Biochemist: The target is a pirin family protein from Roseobacteraceae.

Target sequence: MQTEMVYHPAATREFKDFGFMQAHLSFKPHLAEGRRRFGPLITIDNGTLAPGAQGFGMHPHRDVEVVTFMVSGEVSHIDPVVPVHNGTVKAKGLQVITAGTGILHNEVNNSRTKPMRALQIWFEPRARDLAPAYSSKELEAADHSNRFQLVLSPDGAEGSLVVQQEVRLSYGSFDRRSVLNFSPSSPDRSLYIFMIEGEATAAGVPLGKGDGLGLLHAGDVAVEAAAGAELLIFELPASEIS

Starting minibinder: MKFKFKEEDKKLKVGFENSEWEIGLPLPDDPEIAKDLLEFALENTKKEFDLTDEDIQEIIDEFKKFLEERKKR

Co-folded model of the target and the binder:
């Protein structure tokens, strides 16, 4: 019996262009069926923010886990209520925001010369009304060079940031052709593979920049990454794409 | 749903009767981009302001009127 796979080509993603910001959308509640969510994974926005851009301005969130994975450039998180939640994260790196009972925040590009590119990732939290929190980490190249690094987990394993949901996120960057097995934490888990740059073959499926691949009830997955490949692997509870 | 627009320093602020929170946005000169940005922001804060699809459509329709008044200047 084959693992059920759902392929999301980059060319089919909805695109938004606001001038100061652009985004290709994956998983959004208002999109067509098959594009709304993968279990608790409810948003991936692959976007850019111009130099000096103020983002959306101050806006609220409640009961959502907001993860920003920095591909290039930098982002500054602004929280006027809880100053210790303010921070700047440079690529490669990520920040995790637990909105919980409610936050008011903005994300801005304070570089006056360089655009930023990031993946904005939302997860449904494991519970409502969690205490708001912020954490960030800038990654070290040796930890993901030609291998997968666990960068997000429910318990902080391997020095990863903590997210308030039963998900894991792994990042790999490859400067030479590499053939690896990716093993989920248990055989019941679902995987979503997102190509940031370059090319790879995962579970026999060729993937290029911006492509996504969902694997339902995945066991070990063979990944052949070409030189120049960068990708994320989401490990999710046993889930369907809806 | 009751809401109101306010423009300050080329930024749009949208407030709601049922919340002390508001949405702040840049206000692009191109009205189509401004409308699309507002719609995107409303969809992303739908839960926080208890918005329905009908609420969002009403807000966008009123925003078109706001932009027409702004254009007269």
């Amino acid at each position: 019996m084959q693992t059920e796979m759902v392929y999301h080509p980059a060319a089919t993603r909805e695109f938004k262009d606001f001038g100061f910001m652009q985004a290709h959308l994956s998983f959004k509640p208002h999109l067509a069926e098959g594009r709304r969510r993968f279990g608790p994974l409810i948003t991936i926005d692959n976007g850019t923010l111009a130099p000096g851009a103020q983002g959306f301005g101050m806006h609220p969130h409640r009961d959502v886990e907001v993860v920003t994975f920095m591909v290039s450039g930098e982002v500054s998180h602004i929280d006027p209520v809880v100053p210790v939640h303010n921070g700047t994260v440079k690529a490669k790196g990520l920040q995790v925001i637990t909105a919980g009972t409610g936050i008011l925040h903005n994300e801005v590009n304070n570089s006056r010369t360089k655009p930023m590119r990031a993946l904005q990732i939302w997860f449904e939290p494991r519970a409502r009304d969690l205490a708001p929190a912020y954490s960030s980490k800038e990654l070290e190249a040796a930890d993901h060079s030609n291998r997968f690094q666990l960068v997000l987990s429910p318990d902080g394993a391997e020095g990863s940031l903590v997210v308030q949901q039963e998900v894991r996120l792994s990042y790999g960057s490859f400067d030479r052709r590499s053939v690896l097995n990716f093993s989920p934490s248990s055989p019941d888990r679902s995987l979503y593979i997102f190509m940031i740059e370059g090319e790879a073959t995962a579970a026999g499926v060729p993937l290029g920049k911006g492509d996504g691949l969902g694997l339902l009830h995945a066991g070990d997955v063979a990944v052949e990454a070409a030189a120049g490949a960068e990708l994320l692997i989401f490990e999710l509870p046993a889930s369907e794409i809806s | 749903m009751k809401f109101k627009f306010k423009e300050e320093d080329k930024k749009l602020k949208v407030g709601f009767e049922n919340s002390e929170w508001e949405i702040g946005l840049p206000l692009p000169d191109d009205p189509e981009i401004a409308k699309d940005l507002l719609e995107f922001a409303l969809e992303n804060t739908k839960k926080e302001f208890d918005l329905t699809d009908e609420d969002i459509q009403e807000i966008i329709d009123e925003f078109k009127k706001f932009l027409e008044e702004r254009k007269k200047r």

All structures and binding changes here are computed predictions, unconfirmed by measurement.

What does the binder mutation G24K do?

Structural biologist: Predicted binding stays about the same, so the starting design remains the current lead. This strand position hydrogen-bonds to target M58 backbone to backbone, which lysine can also do, although neighbouring binder L25 loses its backbone bond to target F56.

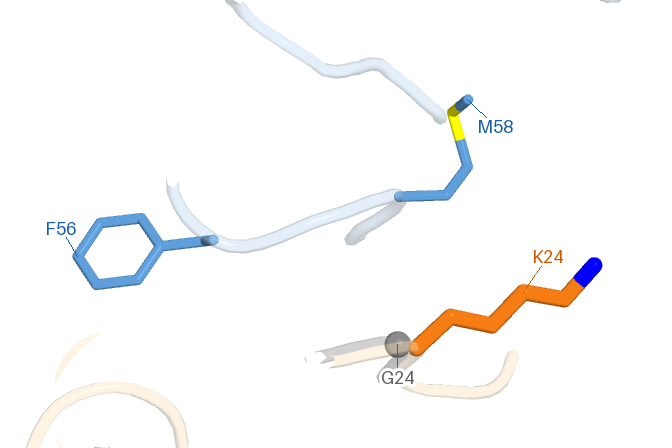
G24K near target F56 and M58, with the old side chain gray, the new one orange and target residues blue. Each close-up shows one of several predicted models, with close polar atoms joined by dashes; only those that persist from model to model count as bonds in the text.

Biochemist: And L37Y, in the first helix?

Structural biologist: It is predicted to strengthen binding and becomes the current lead. Leucine rests against target F18, F20 and F56. Tyrosine keeps the first two and hydrogen-bonds to the F56 backbone, while binder L25 lets go of F56. A ring with a polar tip probably suits this aromatic patch.

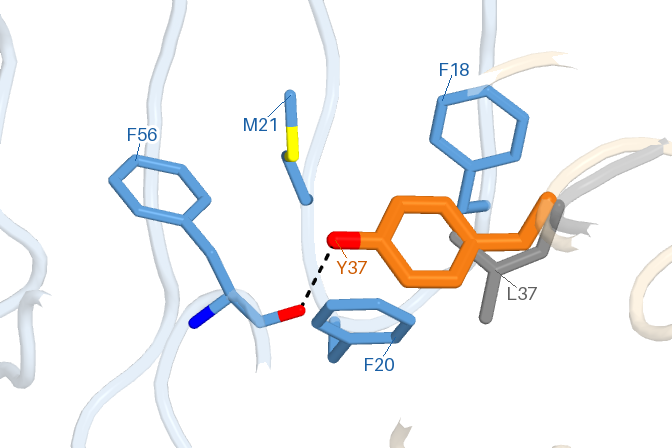
L37Y with target F18, F20, M21 and F56.

Biochemist: What about L27A/I33V/F49L?

Structural biologist: The modelled interaction gets weaker. Loop position 27 has no stable contact either way, and valine still reaches target F18, but leucine at 49 loses target P60. That loss may matter, though the mutations aren't separated.

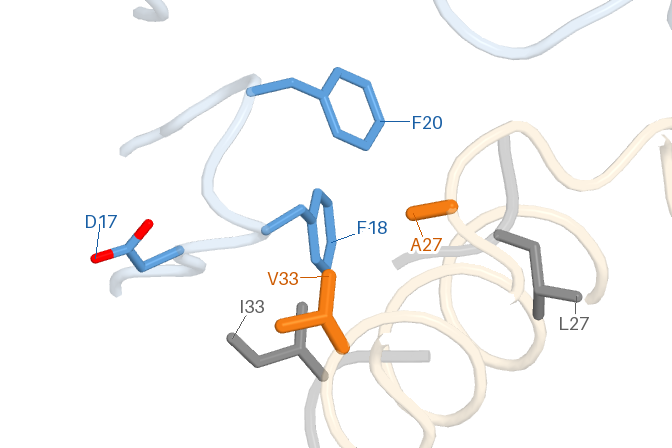
I33V and L27A near target D17, F18 and F20.

Biochemist: How does L27Y/F40Q/E48S fare?

Structural biologist: It comes out far behind in the prediction, and the binder cannot be placed reliably. In the current lead, F40 lies against target F18, M21 and L25, while E48 contacts target P60, H61 and R62. Replacing both plausibly removes important anchors.

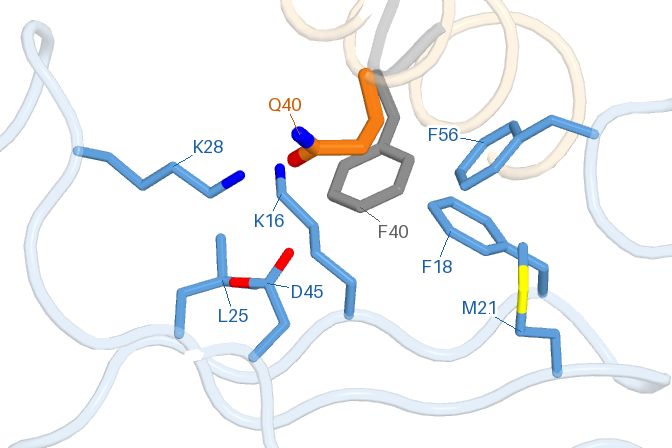
F40Q amid target residues including F18, M21 and L25.

Biochemist: And L27I/N44L/E48A?

Structural biologist: This is predicted to impair binding greatly. Leucine at 44 keeps target W122 and adds F56, but cannot replace asparagine's hydrogen bond to target K28. Alanine at 48 loses target R62, and 27 still makes no lasting contact. The binder also shifts, losing its backbone bond to target M58. No single mutation can be blamed.

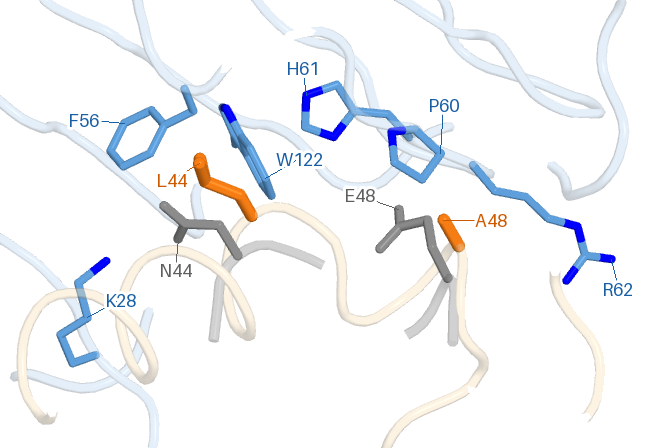
N44L and E48A with target K28, F56, P60, H61, R62 and W122.

Biochemist: What does N44Q do alone?

Structural biologist: The modelled interaction gets much weaker. Glutamine retains target K28 and W122 and adds F56, while binder F40 loses target M21 and binder D36 loses target F18. The longer side chain may disturb how the helix sits, but the contacts hardly explain so large a drop.

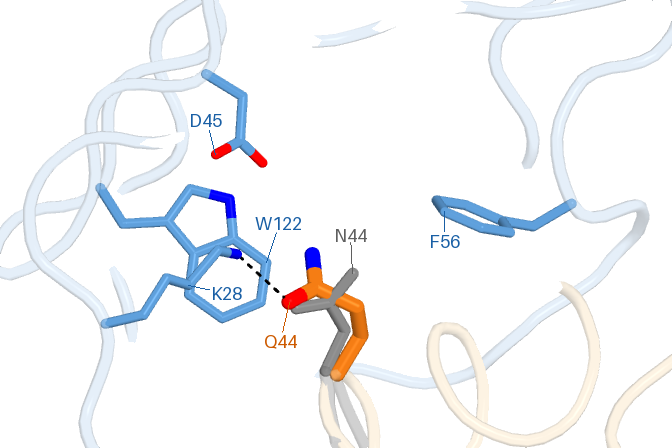
N44Q beside target K28, D45, F56 and W122.

Biochemist: What happens with A41M?

Structural biologist: The prediction is essentially unchanged, so alanine stays. Methionine extends from the helix to target H59, which alanine doesn't reach, without evident benefit.

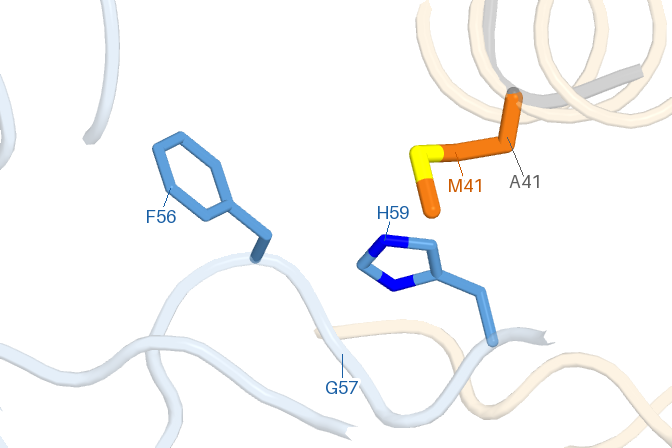
A41M near target F56, G57 and H59.

Biochemist: And Y37Q?

Structural biologist: It is predicted to weaken binding. Glutamine touches target F18, F20 and F56 but lacks tyrosine's hydrogen bond to the F56 backbone. Since leucine also trails tyrosine, the ring, that bond or both seem useful.

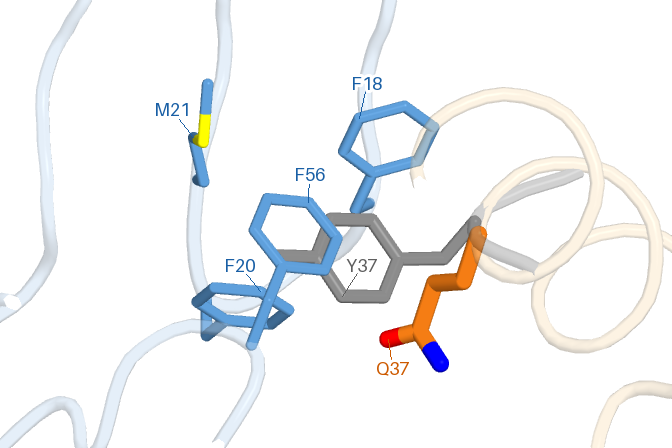
Y37Q with target F18, F20, M21 and F56.

Biochemist: What comes of F40G?

Structural biologist: It falls far behind in the prediction, with no trustworthy binding arrangement. Glycine removes the ring that meets target F18, M21 and L25, and it tends to destabilize helices. Either effect could contribute.

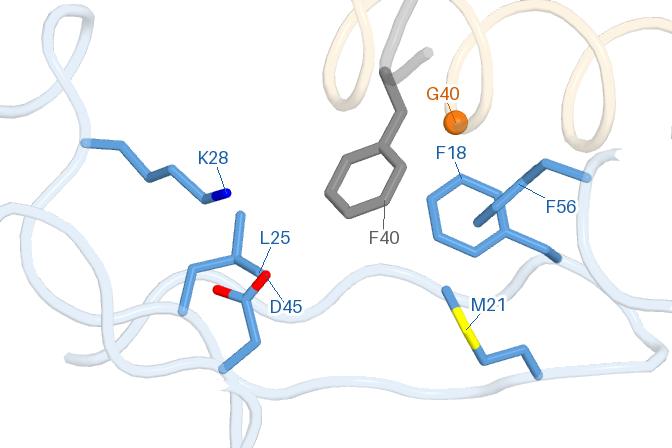
F40G among target residues including F18, M21 and L25.

Biochemist: How about S19K/I23M/N44Q?

Structural biologist: Together they are predicted to improve binding, and all three join Y37 in the current lead. On the strand, I23 only grazes target M58, whereas methionine settles against target H59 and P60. Binder W21 gains target L104, and loop position 19 has no persistent contact before or after. Q44 keeps target K28 and W122.

Since N44Q alone does badly, one or both companions presumably compensate. The contacts point to I23M, but no round isolates it.

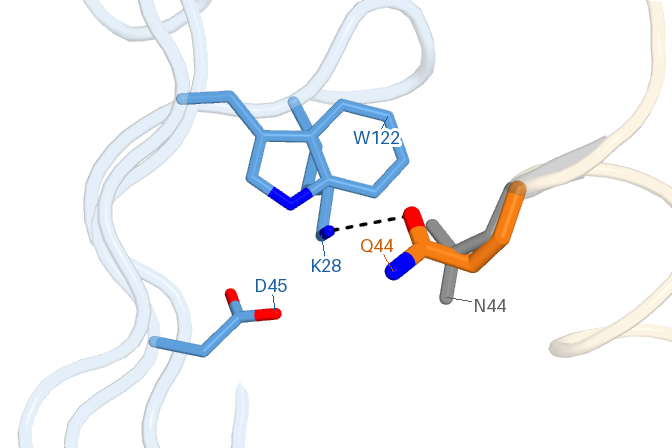
N44Q with target K28, D45 and W122.

Biochemist: What does E22P/E43Y/R70L do?

Structural biologist: It is predicted to weaken binding sharply. Tyrosine gains target P29 and H30, and position 70 remains outside the interface. Proline loses glutamate's light touch on target M58 and L104, while its neighbours suffer too: W21 loses target G102 and L104, and M23 loses target P60. Proline may distort this stretch, though its effect isn't isolated.

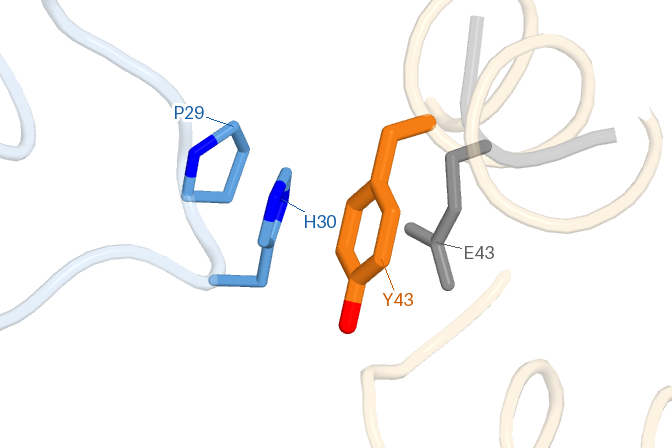
E43Y beside target P29 and H30.

Biochemist: And A41M on this lead?

Structural biologist: Again it comes out level in the prediction and isn't kept. Methionine adds the same contact with target H59, so extra contact need not mean a better design.

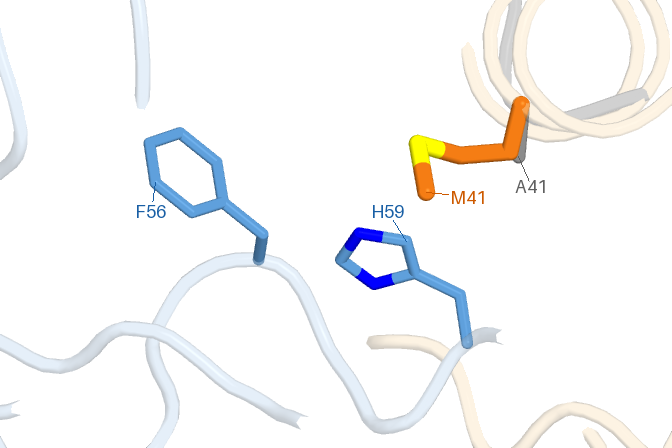
A41M near target F56 and H59.

Biochemist: What about K47R?

Structural biologist: The modelled interaction becomes much weaker. Lysine, near the helix's end, hydrogen-bonds to the backbones of target R62 and D63, and its own backbone bonds to R62. Arginine keeps only the D63 bond, and binder W21 loses target G102 and L104. With charge preserved, geometry is the likelier cause.

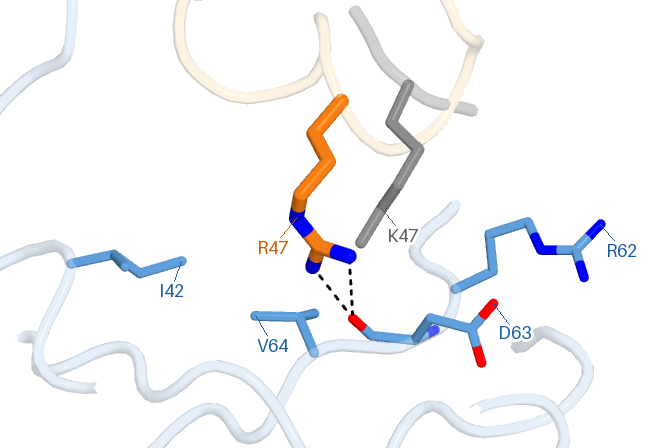
K47R with target I42, R62, D63 and V64.

Biochemist: How does Q44T fare?

Structural biologist: It is predicted to impair binding severely. Threonine keeps target W122 and adds F56 but loses the bond to K28, perhaps because it is too short. Binder Y37 also switches its backbone partner from target F56 to G55, suggesting a wider rearrangement.

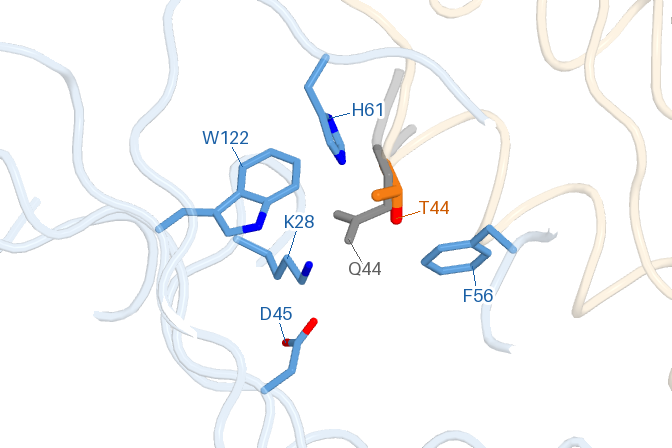
Q44T among target K28, D45, F56, H61 and W122.

Biochemist: And D50S, in the loop after the helix?

Structural biologist: Predicted binding hardly moves, and the current lead stands. Serine gives up aspartate's salt bridge to target R62. That pair apparently contributes little, as is common where water competes for the charges.

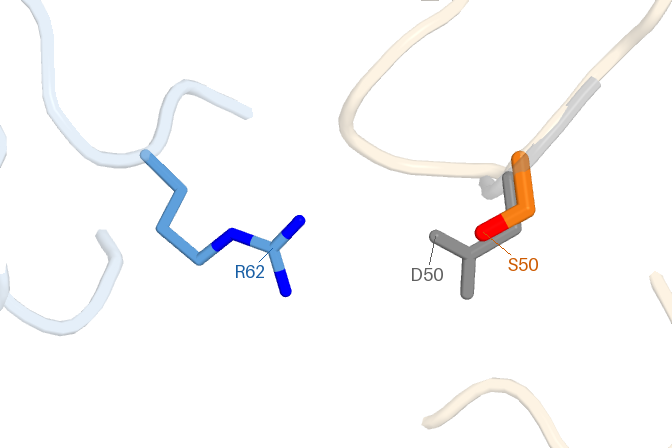
D50S beside target R62.

Biochemist: What happens with F3P/G24I/F49Y?

Structural biologist: The prediction is about even, so none is carried forward. Position 3 stays off the interface. Isoleucine preserves the backbone bond to target M58 and adds packing against it, while tyrosine meets target P60 as phenylalanine does.

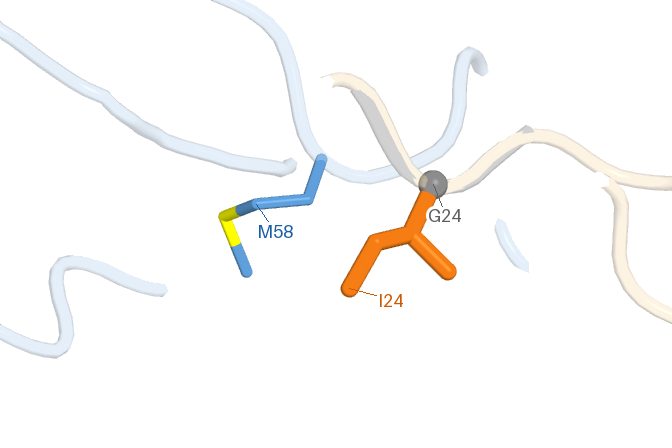
G24I beside target M58.

Biochemist: And K47L?

Structural biologist: It comes out far behind in the prediction. Leucine merely brushes target I42, and the hydrogen bonds to target R62 and D63 disappear. Binder E48 also loses its bond to the R62 backbone. Taken with K47R, this suggests that lysine's shape and amino group both matter.

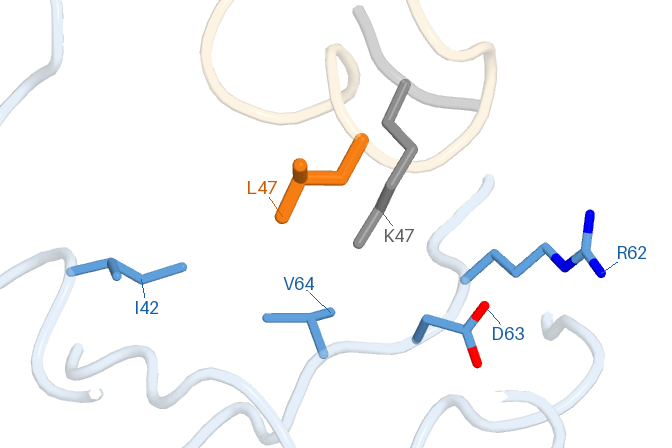
K47L with target I42, R62, D63 and V64.

Biochemist: What does G24T do?

Structural biologist: It leaves predicted binding much as it is, and glycine stays. The bond to target M58 survives, as with lysine and isoleucine, presumably because it needs only backbone atoms.

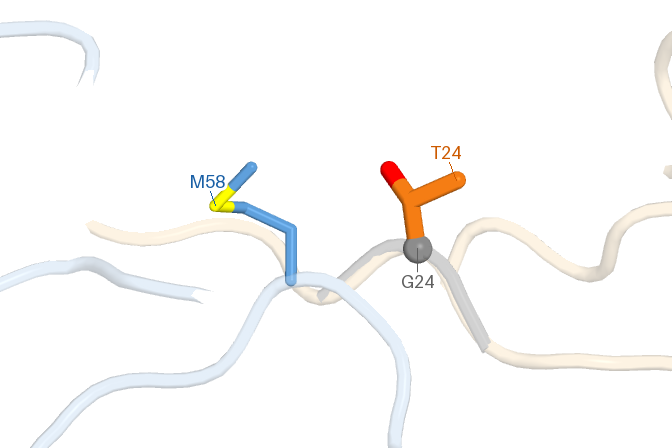
G24T beside target M58.

Biochemist: Which design is best overall?

Structural biologist: The one carrying S19K/I23M/L37Y/N44Q, which comes out far ahead of the start in the prediction, with a confidently modelled interface.

Its sequence: MKFKFKEEDKKLKVGFENKEWEMGLPLPDDPEIAKDYLEFALEQTKKEFDLTDEDIQEIIDEFKKFLEERKKR

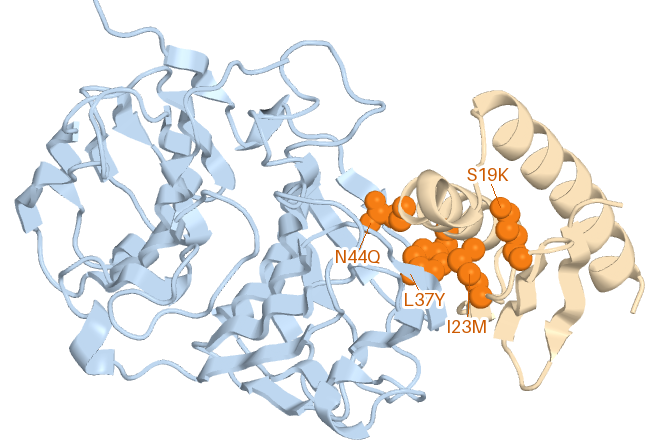
The whole final complex, with the target pale blue, the binder pale orange and side chains that differ from the start as orange spheres.

Biochemist: So what does this target want from a binder?

Structural biologist: The predictions favor a helix that presents aromatic rings to the target's hydrophobic patch: tyrosine at 37, against target F18 and F20 and bonded to the F56 backbone, and phenylalanine at 40, against target F18 and M21.

Further along, they favor precisely fitting polar side chains. Lysine at 47 bonds to the backbone of target R62 and D63. Glutamate at 48 engages target P60 through R62, though it is only ever changed alongside other residues. Position 44 suits an amide reaching target K28 and W122: asparagine, or glutamine when accompanied by S19K/I23M.

Beside the helix, the favored design surrounds target P60 with the large hydrophobic binder residues W21, M23 and F49, and pairs its backbone at 24 with target M58. Positions 24, 41 and 50 tolerate the substitutions tried without predicted gain.

The predictions argue against removing the rings at 37 or 40, putting threonine at 44, or replacing lysine at 47, even with arginine. Proline at 22 and leucine at 44 or 49 are also suspect, though that evidence comes only from combined mutations.